# Fitting a minibinder to a bacterial aspartic protease

A surface of leucines, prolines and aromatic rings poses a problem of shape. Burying such groups is generally favorable, but a binder has to cover them without crowding them or stranding the polar groups nearby. That was the task for a 67-residue minibinder against a bacterial clan AA aspartic protease. All structures and outcomes here were computed, and none was confirmed by experiment.

Target sequence: MANNVYLVCWESHDYFGIGVQIQNLAGDVYSASETLIQLDTGYSGELLIPELIFESLQLDTWELPISLPTYGSTITGESFSFRQAPVKIIIPKINKEYYATAQTFNGCTRLLIGRAFLRHFKVILDWQGKQTCLMVPKT

Starting binder: RPLRVKLFTLDELRAADVRVVHHVVIDPEDGISFSVARLTYEGKTYVVFIFVERGDVFIRAVPLDDQ

Predicted complex (target, then binder):
């Protein structure tokens, strides 16, 4: 059994990130080409997106219908509730797709991949080489 | 570009051919979860979001155009 892995990498200049496409469940895309999205291990969810992207993908169609608080805080200590909906995250460089939960909140302008999504991978953060890599099993 | 939503009843879901492709447990103590599924009903295919809270079911389905 071949046990080799290979690395798939993206350039990382100001932050570590991976290139993905974000789709709603009907297959509409946010962008036709991959978007480099920052990895943030301080964020516990899967995908944090700007409110504008949440709306442009019509994620309210599948938005969780209860006001169950998914508790979060700003740096200033303010509390907020997440709006949440399922999405597909595609990583074109490895030809994989994942269902995930996208989160946003009123006024959100952040686009982040969090710890819950990173559980899919062994991730290499290479500051000296200015790249972010995923370890991919050879198949 | 508007997504067309079909609201399935439980009886229609029982009659449909459903394949769950993703399941998330949000709160097992309160019985809160959701699923994403592919569903065929009366010859049409849908992508379906199924949300469950304490036994109550909320379903949103969008038809996928064939081909």
């Amino acid at each position: 059994m071949a046990n080799n892995v290979y690395l798939v990498c993206w350039e990382s200049h100001d932050y570590f990130g991976i290139g993905v496409q974000i789709q709603n469940l009907a297959g509409d895309v946010y962008s036709a080409s991959e978007t480099l999205i920052q990895l943030d291990t301080g964020y516990s969810g899967e995908l944090l997106i700007p409110e504008l992207i949440f709306e442009s993908l019509q994620l309210d169609t599948w938005e969780l219908p209860i006001s169950l608080p998914t508790y979060g805080s700003t740096i200033t200590g303010e509390s907020f509730s997440f709006r949440q909906a399922p999405v597909k995250i595609i990583i074109p460089k490895i030809n994989k797709e994942y269902y995930a939960t996208a989160q946003t909140f009123n006024g959100c302008t952040r686009l982040l991949i969090g710890r819950a999504f990173l559980r899919h991978f062994k991730v290499i953060l290479d500051w000296q080489g200015k790249q972010t890599c995923l370890m991919v099993p050879k198949t | 570009r508007p997504l067309r939503v079909k609201l399935f009843t439980l009886d229609e879901l029982r009659a449909a051919d459903v394949r769950v492709v993703h399941h998330v447990v949000i709160d097992p103590e309160d019985g809160i979860s959701f699923s994403v599924a592919r569903l065929t009903y009366e010859g049409k295919t849908y992508v379906v979001f199924i949300f469950v809270e304490r036994g109550d079911v909320f379903i949103r389905a969008v038809p996928l155009d064939d081909q």

The binder laid four strands and nearby loops against the target's Leu25, Trp62, Leu64, Pro65, Pro86 and Tyr99. Each mutant was built from and compared with the parent, meaning the best design so far.

## The face of the sheet

Seemingly, Phe34→Ala + Phe51→Met + Glu53→Gly + Arg60→Lys had far lower predicted affinity than the parent. The binder's Phe34 had rested on target Leu64 and Pro86, and its Phe51 on target Leu64 and Pro65. The mutant could not be placed reliably, perhaps for want of those rings, though no edit was isolated.

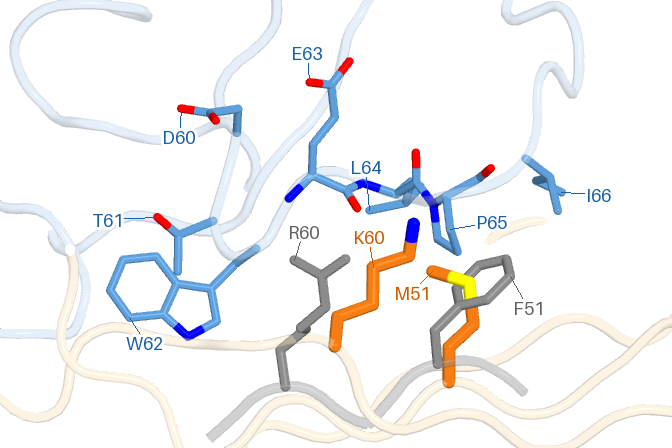
Phe51→Met and Arg60→Lys on the parent's pose, with old side chains gray, new ones orange and target Asp60 through Ile66 blue. Each close-up shows one of several predicted models, with close polar atoms joined by dashes; only those that persist from model to model count as bonds in the text.

Modelling Lys6→Arg + Val47→Ala + Glu53→Arg + Phe58→Gln suggested much poorer binding. Binder Val47 had touched target Leu25, and binder Phe58 had covered target Pro65; the other two lacked steady partners. With no dependable complex to inspect, the cause stayed open.

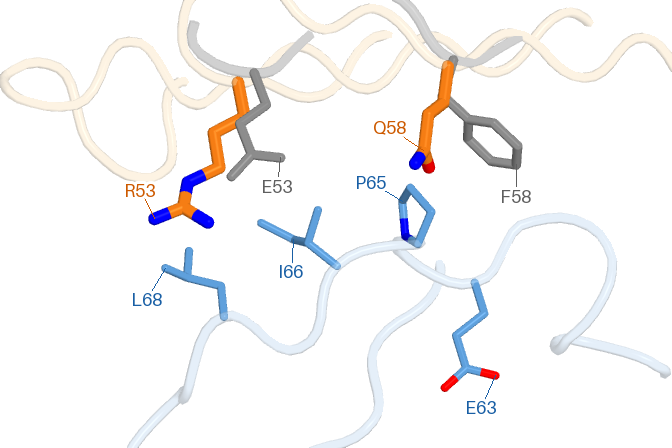
Glu53→Arg and Phe58→Gln on the parent's pose, near target Glu63, Pro65, Ile66 and Leu68.

With Val47→Tyr alone, predicted binding dropped steeply. Valine had sat against target Leu25, whereas tyrosine yielded no clear binding arrangement. There was probably too little room for a large ring.

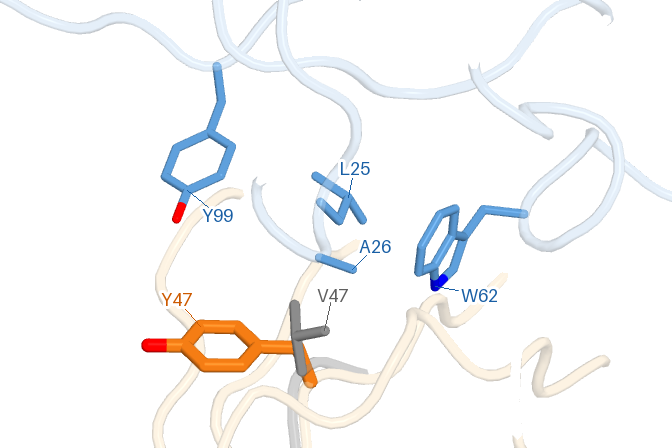
Val47→Tyr on the parent's pose, beside target Leu25, Ala26, Trp62 and Tyr99.

Next modelled was His22→Arg + Val36→Ala + Arg38→Pro + Arg60→His, which appeared to impair binding severely. Binder His22 and Val36 had both met target Tyr99, the valine also reaching Leu25 and Pro86. No trustworthy pose remained. Lost packing may have contributed, as may proline, which disrupts a strand's backbone hydrogen bonding.

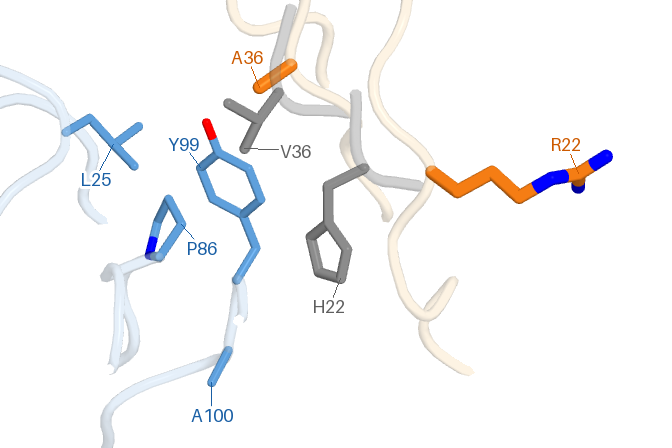
His22→Arg and Val36→Ala on the parent's pose, with target Leu25, Pro86 and Tyr99.

In the Phe34→Tyr mutant, predicted binding was greatly enhanced. The ring kept its place against target Leu64 and Pro86 and gained a hydrogen bond to Thr101. Tyrosine adds only a hydroxyl, so the benefit likely came from reaching a polar partner without sacrificing packing. This mutant became the parent.

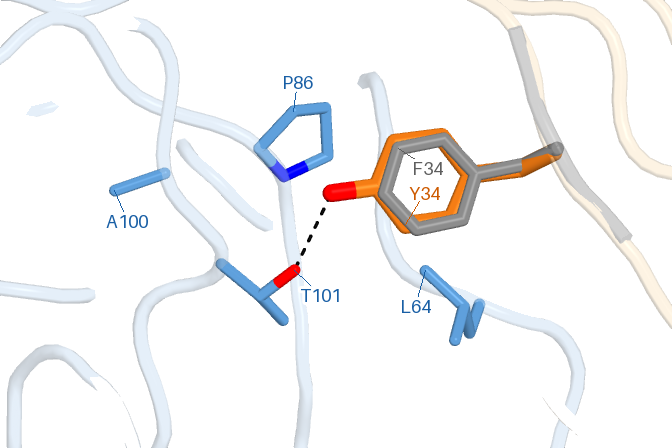
Phe34→Tyr among target Leu64, Pro86, Ala100 and Thr101.

The computed affinity of Ile26→Val + Tyr34→His + Phe58→Ile + Val62→Leu seemed far below the new parent's. These edits replaced the tyrosine bonded to target Thr101, along with side chains touching target Leu64, Pro65 and Trp62, and left the binder's placement uncertain. The shorter histidine may have been a poor substitute, but it was not tested alone.

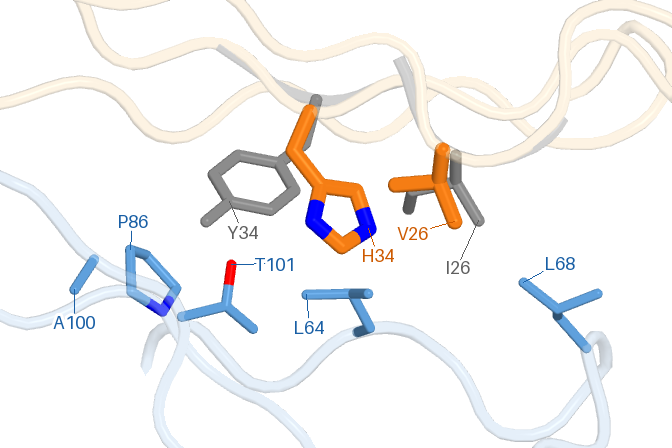
Tyr34→His and Ile26→Val on the parent's pose, near target Leu64, Leu68, Pro86 and Thr101.

## The last strands and the tail

Modelling Leu64→Val in the binder's tail suggested essentially unchanged binding. Either side chain lay against target Ala26, so the extra carbon seemed dispensable. Elsewhere, binder Ile32 picked up contact with target Ile66. The edit was not kept.

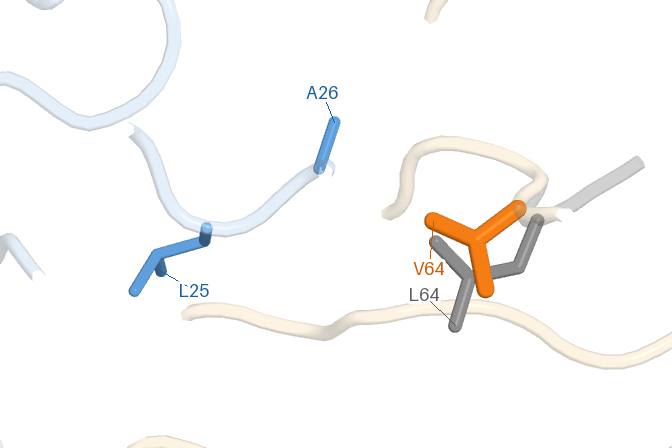
Binder Leu64→Val beside target Leu25 and Ala26.

When Arg60→Val was tried, computed binding fell sharply. Arginine had only grazed target Thr61 and Trp62, yet without it the binder found no convincing position. Such light contacts did not explain so large a loss.

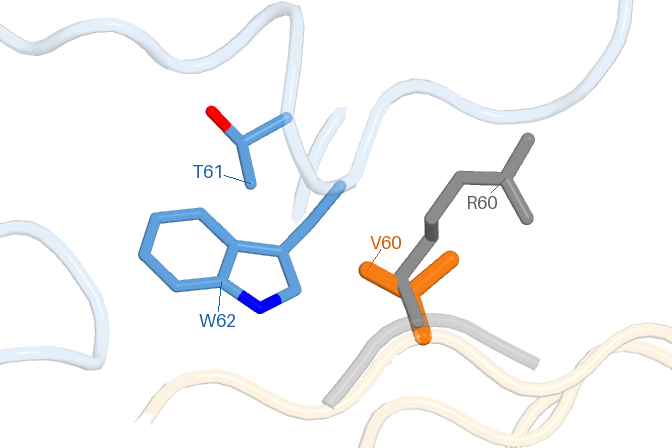
Arg60→Val on the parent's pose, next to target Thr61 and Trp62.

Val5→Gln + His22→Phe + Phe49→Ile + Phe51→Arg appeared to weaken modelled binding greatly. Binder Phe49 had nestled among target Trp62, Glu63, Leu64 and Pro86, with binder Phe51 against Leu64 and Pro65. The mutant's pose was unresolved. Putting a charge on that nonpolar patch was one plausible cause among several.

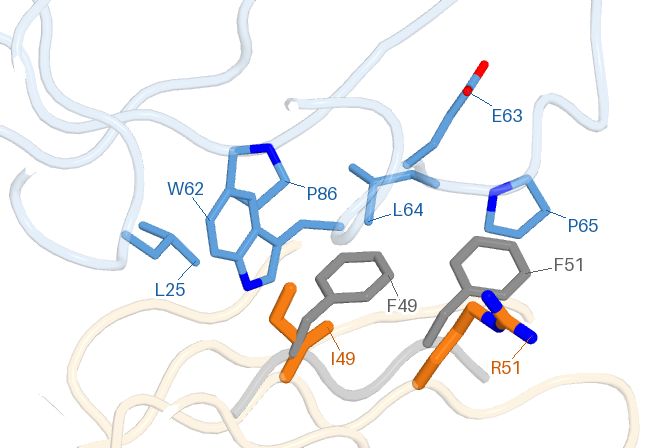
Phe49→Ile and Phe51→Arg with target Trp62, Leu64, Pro65 and Pro86.

## The N-terminal loop and the surface around target Trp62

In the Leu3→Tyr mutant, predicted binding was roughly preserved. Leucine had touched target Gln58, Thr61 and Trp62, with a backbone hydrogen bond to Gln58. Tyrosine kept the packing, extended it to Ala26, and exchanged that bond for others to target Asn24 and Asp28. The trade may have been even, since polar groups must shed water to pair up. The parent stayed.

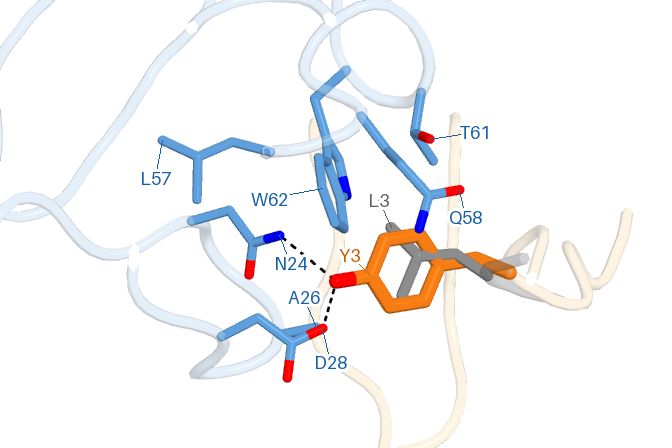
Leu3→Tyr with target Asn24, Ala26, Asp28, Gln58 and Trp62.

Leu3→Glu + Ile32→Gln + Phe51→Leu + Glu53→Arg seemingly had much lower computed affinity than the parent. The edits removed a glutamate hydrogen-bonded to target Ser67 and a ring lying on target Leu64 and Pro65, and no reliable complex emerged. The binder's new Glu3 might also have been repelled by target Asp28.

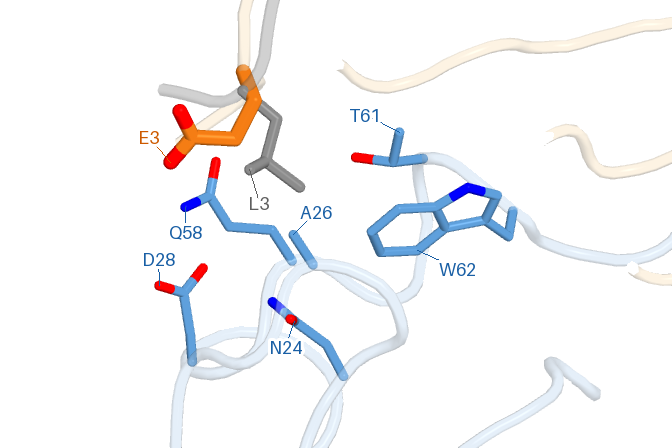
Leu3→Glu on the parent's pose, near target Asn24, Asp28, Gln58 and Trp62.

The prediction for Leu3→Phe + Ile32→Asn + Phe49→Leu + Glu53→Asp suggested little change in binding. Binder Phe3 added contact with target Ala26 but lost the backbone bond to Gln58. Binder Leu49 let go of target Glu63, and Asp53 merely brushed target Ser67. The binder's Asn32 and Phe51 both reached target Leu68, the latter leaving Leu64. Gains and losses may have cancelled, and nothing was carried forward.

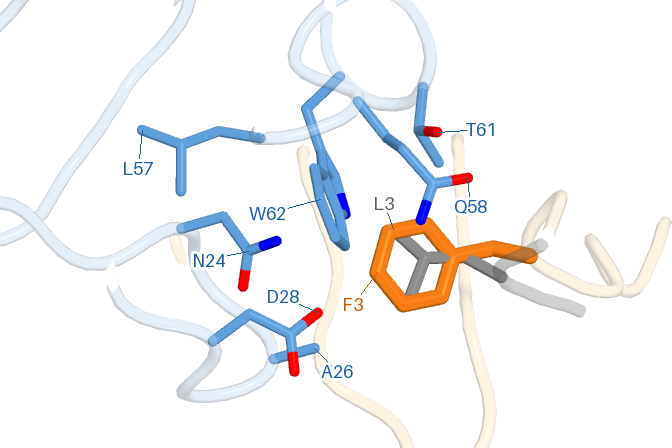
Leu3→Phe beside target Ala26, Gln58, Thr61 and Trp62.

With Arg60→Trp, predicted binding plunged. Arginine's glancing contact with target Thr61 and Trp62 gave way to an ill-defined complex. Both a small and a large hydrophobic replacement had now fared badly, suggesting a need for arginine's polar tip or flexible reach.

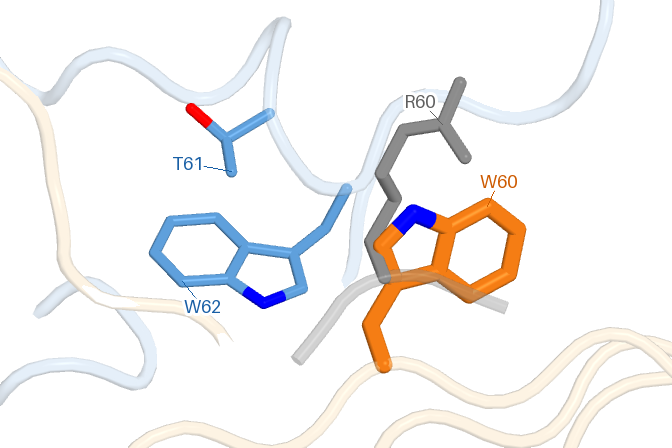
Arg60→Trp beside target Thr61 and Trp62.

Phe49→Leu was then modelled alone, and it appeared to enhance binding. Leucine retained the contacts with target Trp62, Leu64 and Pro86 and dropped the one with Glu63. A smaller hydrophobic side chain may have fitted this nonpolar patch more comfortably. The mutant became the parent, carrying Tyr34 and Leu49.

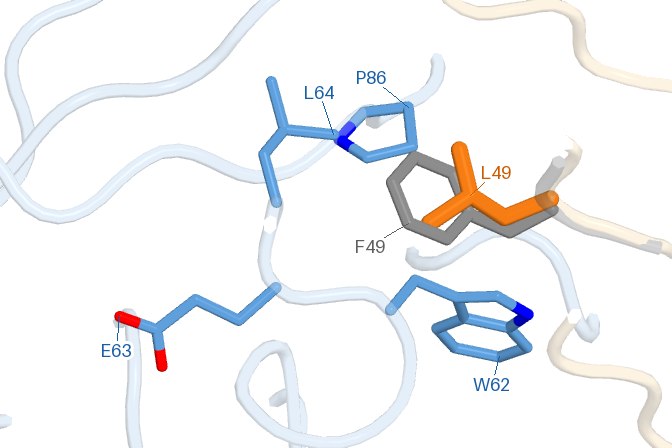
Phe49→Leu among target Trp62, Glu63, Leu64 and Pro86.

On this parent, Leu3→Tyr again left predicted binding about level. As before, it reached target Ala26 and swapped the backbone bond to Gln58 for hydrogen bonds to Asn24 and Asp28. The richer contacts brought no evident benefit, and the edit was set aside.

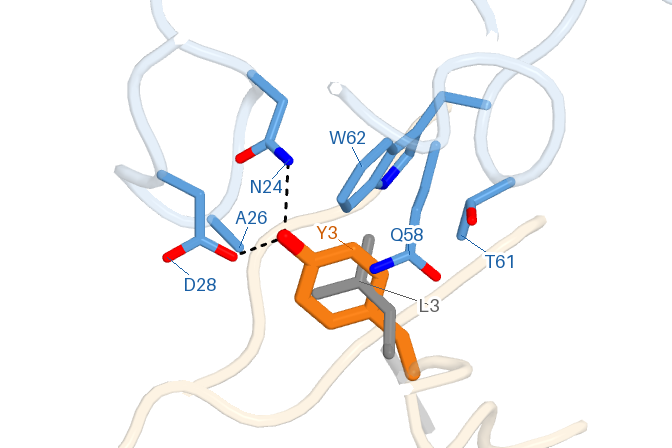
Leu3→Tyr near target Asn24, Asp28, Gln58, Thr61 and Trp62.

## The loop together with the strands

The predicted affinity of Leu3→Phe + Val21→Ile + Ile26→Leu + Arg54→Asn seemed lower than the parent's. Binder Phe3 gained target Ala26 and lost the bond to Gln58, while binder Asn54 gave up faint contacts with target Ser67 and Leu68. Positions 21 and 26 kept their partners, and binder Arg38 no longer sat near the like-charged target Lys88. These mixed shifts did not clearly explain the decline.

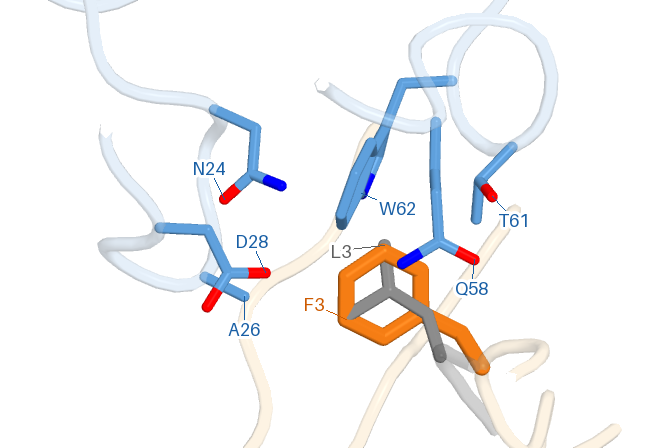
Leu3→Phe with target Ala26, Asp28, Gln58 and Trp62.

Modelling Leu3→Tyr + Val21→Leu + Val47→Ala + Val48→Ala suggested better binding. Binder Tyr3 again bonded to target Asn24 and Asp28, and binder Leu21 stayed on target Tyr99. Binder Ala47 still touched target Leu25 but replaced packing against Trp62 with a backbone hydrogen bond, while its neighbor Ala48 newly skimmed both residues.

Elsewhere, binder Arg38 parted from target Lys88, binder Phe51 from target Leu64, and binder Glu53 from the backbone of target Ser67. The alanines may have let the strand draw closer, although no single edit could be credited. All four were kept.

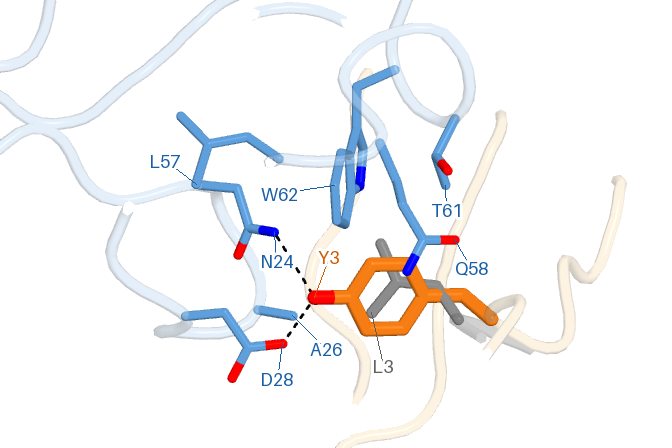
Leu3→Tyr among target Asn24, Ala26, Asp28, Leu57, Gln58 and Trp62.

## The whole interface

That last mutant was the best overall, with a confidently modelled interface and far better predicted binding than the start. It carried Leu3→Tyr + Val21→Leu + Phe34→Tyr + Val47→Ala + Val48→Ala + Phe49→Leu.

Final binder: RPYRVKLFTLDELRAADVRVLHHVVIDPEDGISYSVARLTYEGKTYAALIFVERGDVFIRAVPLDDQ

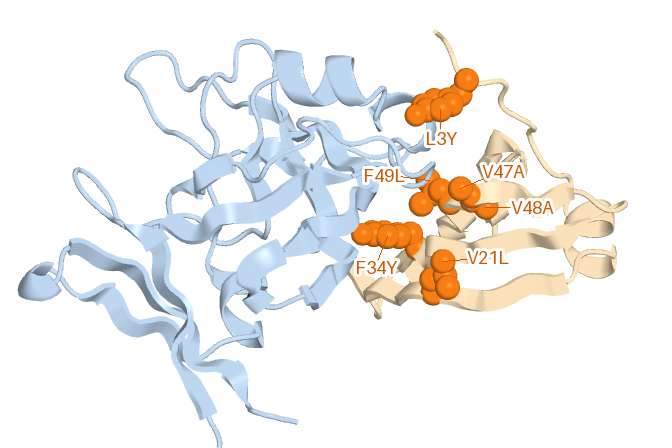
The final complex, with the target pale blue, the binder pale orange and side chains that differ from the start as orange spheres.

The predictions favored a hydrophobic sheet with well-placed polar groups. The clearest preferences were tyrosine at binder position 34, covering target Leu64 and Pro86 while bonding to Thr101, and leucine over phenylalanine at 49, against target Trp62. They also favored arginine at 60, which in the final complex hydrogen-bonded to the backbone of target Thr61.

Around these, the binder's Leu21, His22 and Val36 covered target Tyr99, its Phe51 lay on target Pro65 and Ile66, and a small side chain at 47 met target Leu25. Position 3 accepted leucine or tyrosine about equally. The models argued against a bulky ring at 47 and hydrophobic replacements at 60. Less certainly, since those edits came in groups, they also disfavored charges at 3 or 51 and smaller side chains at 34 or 36.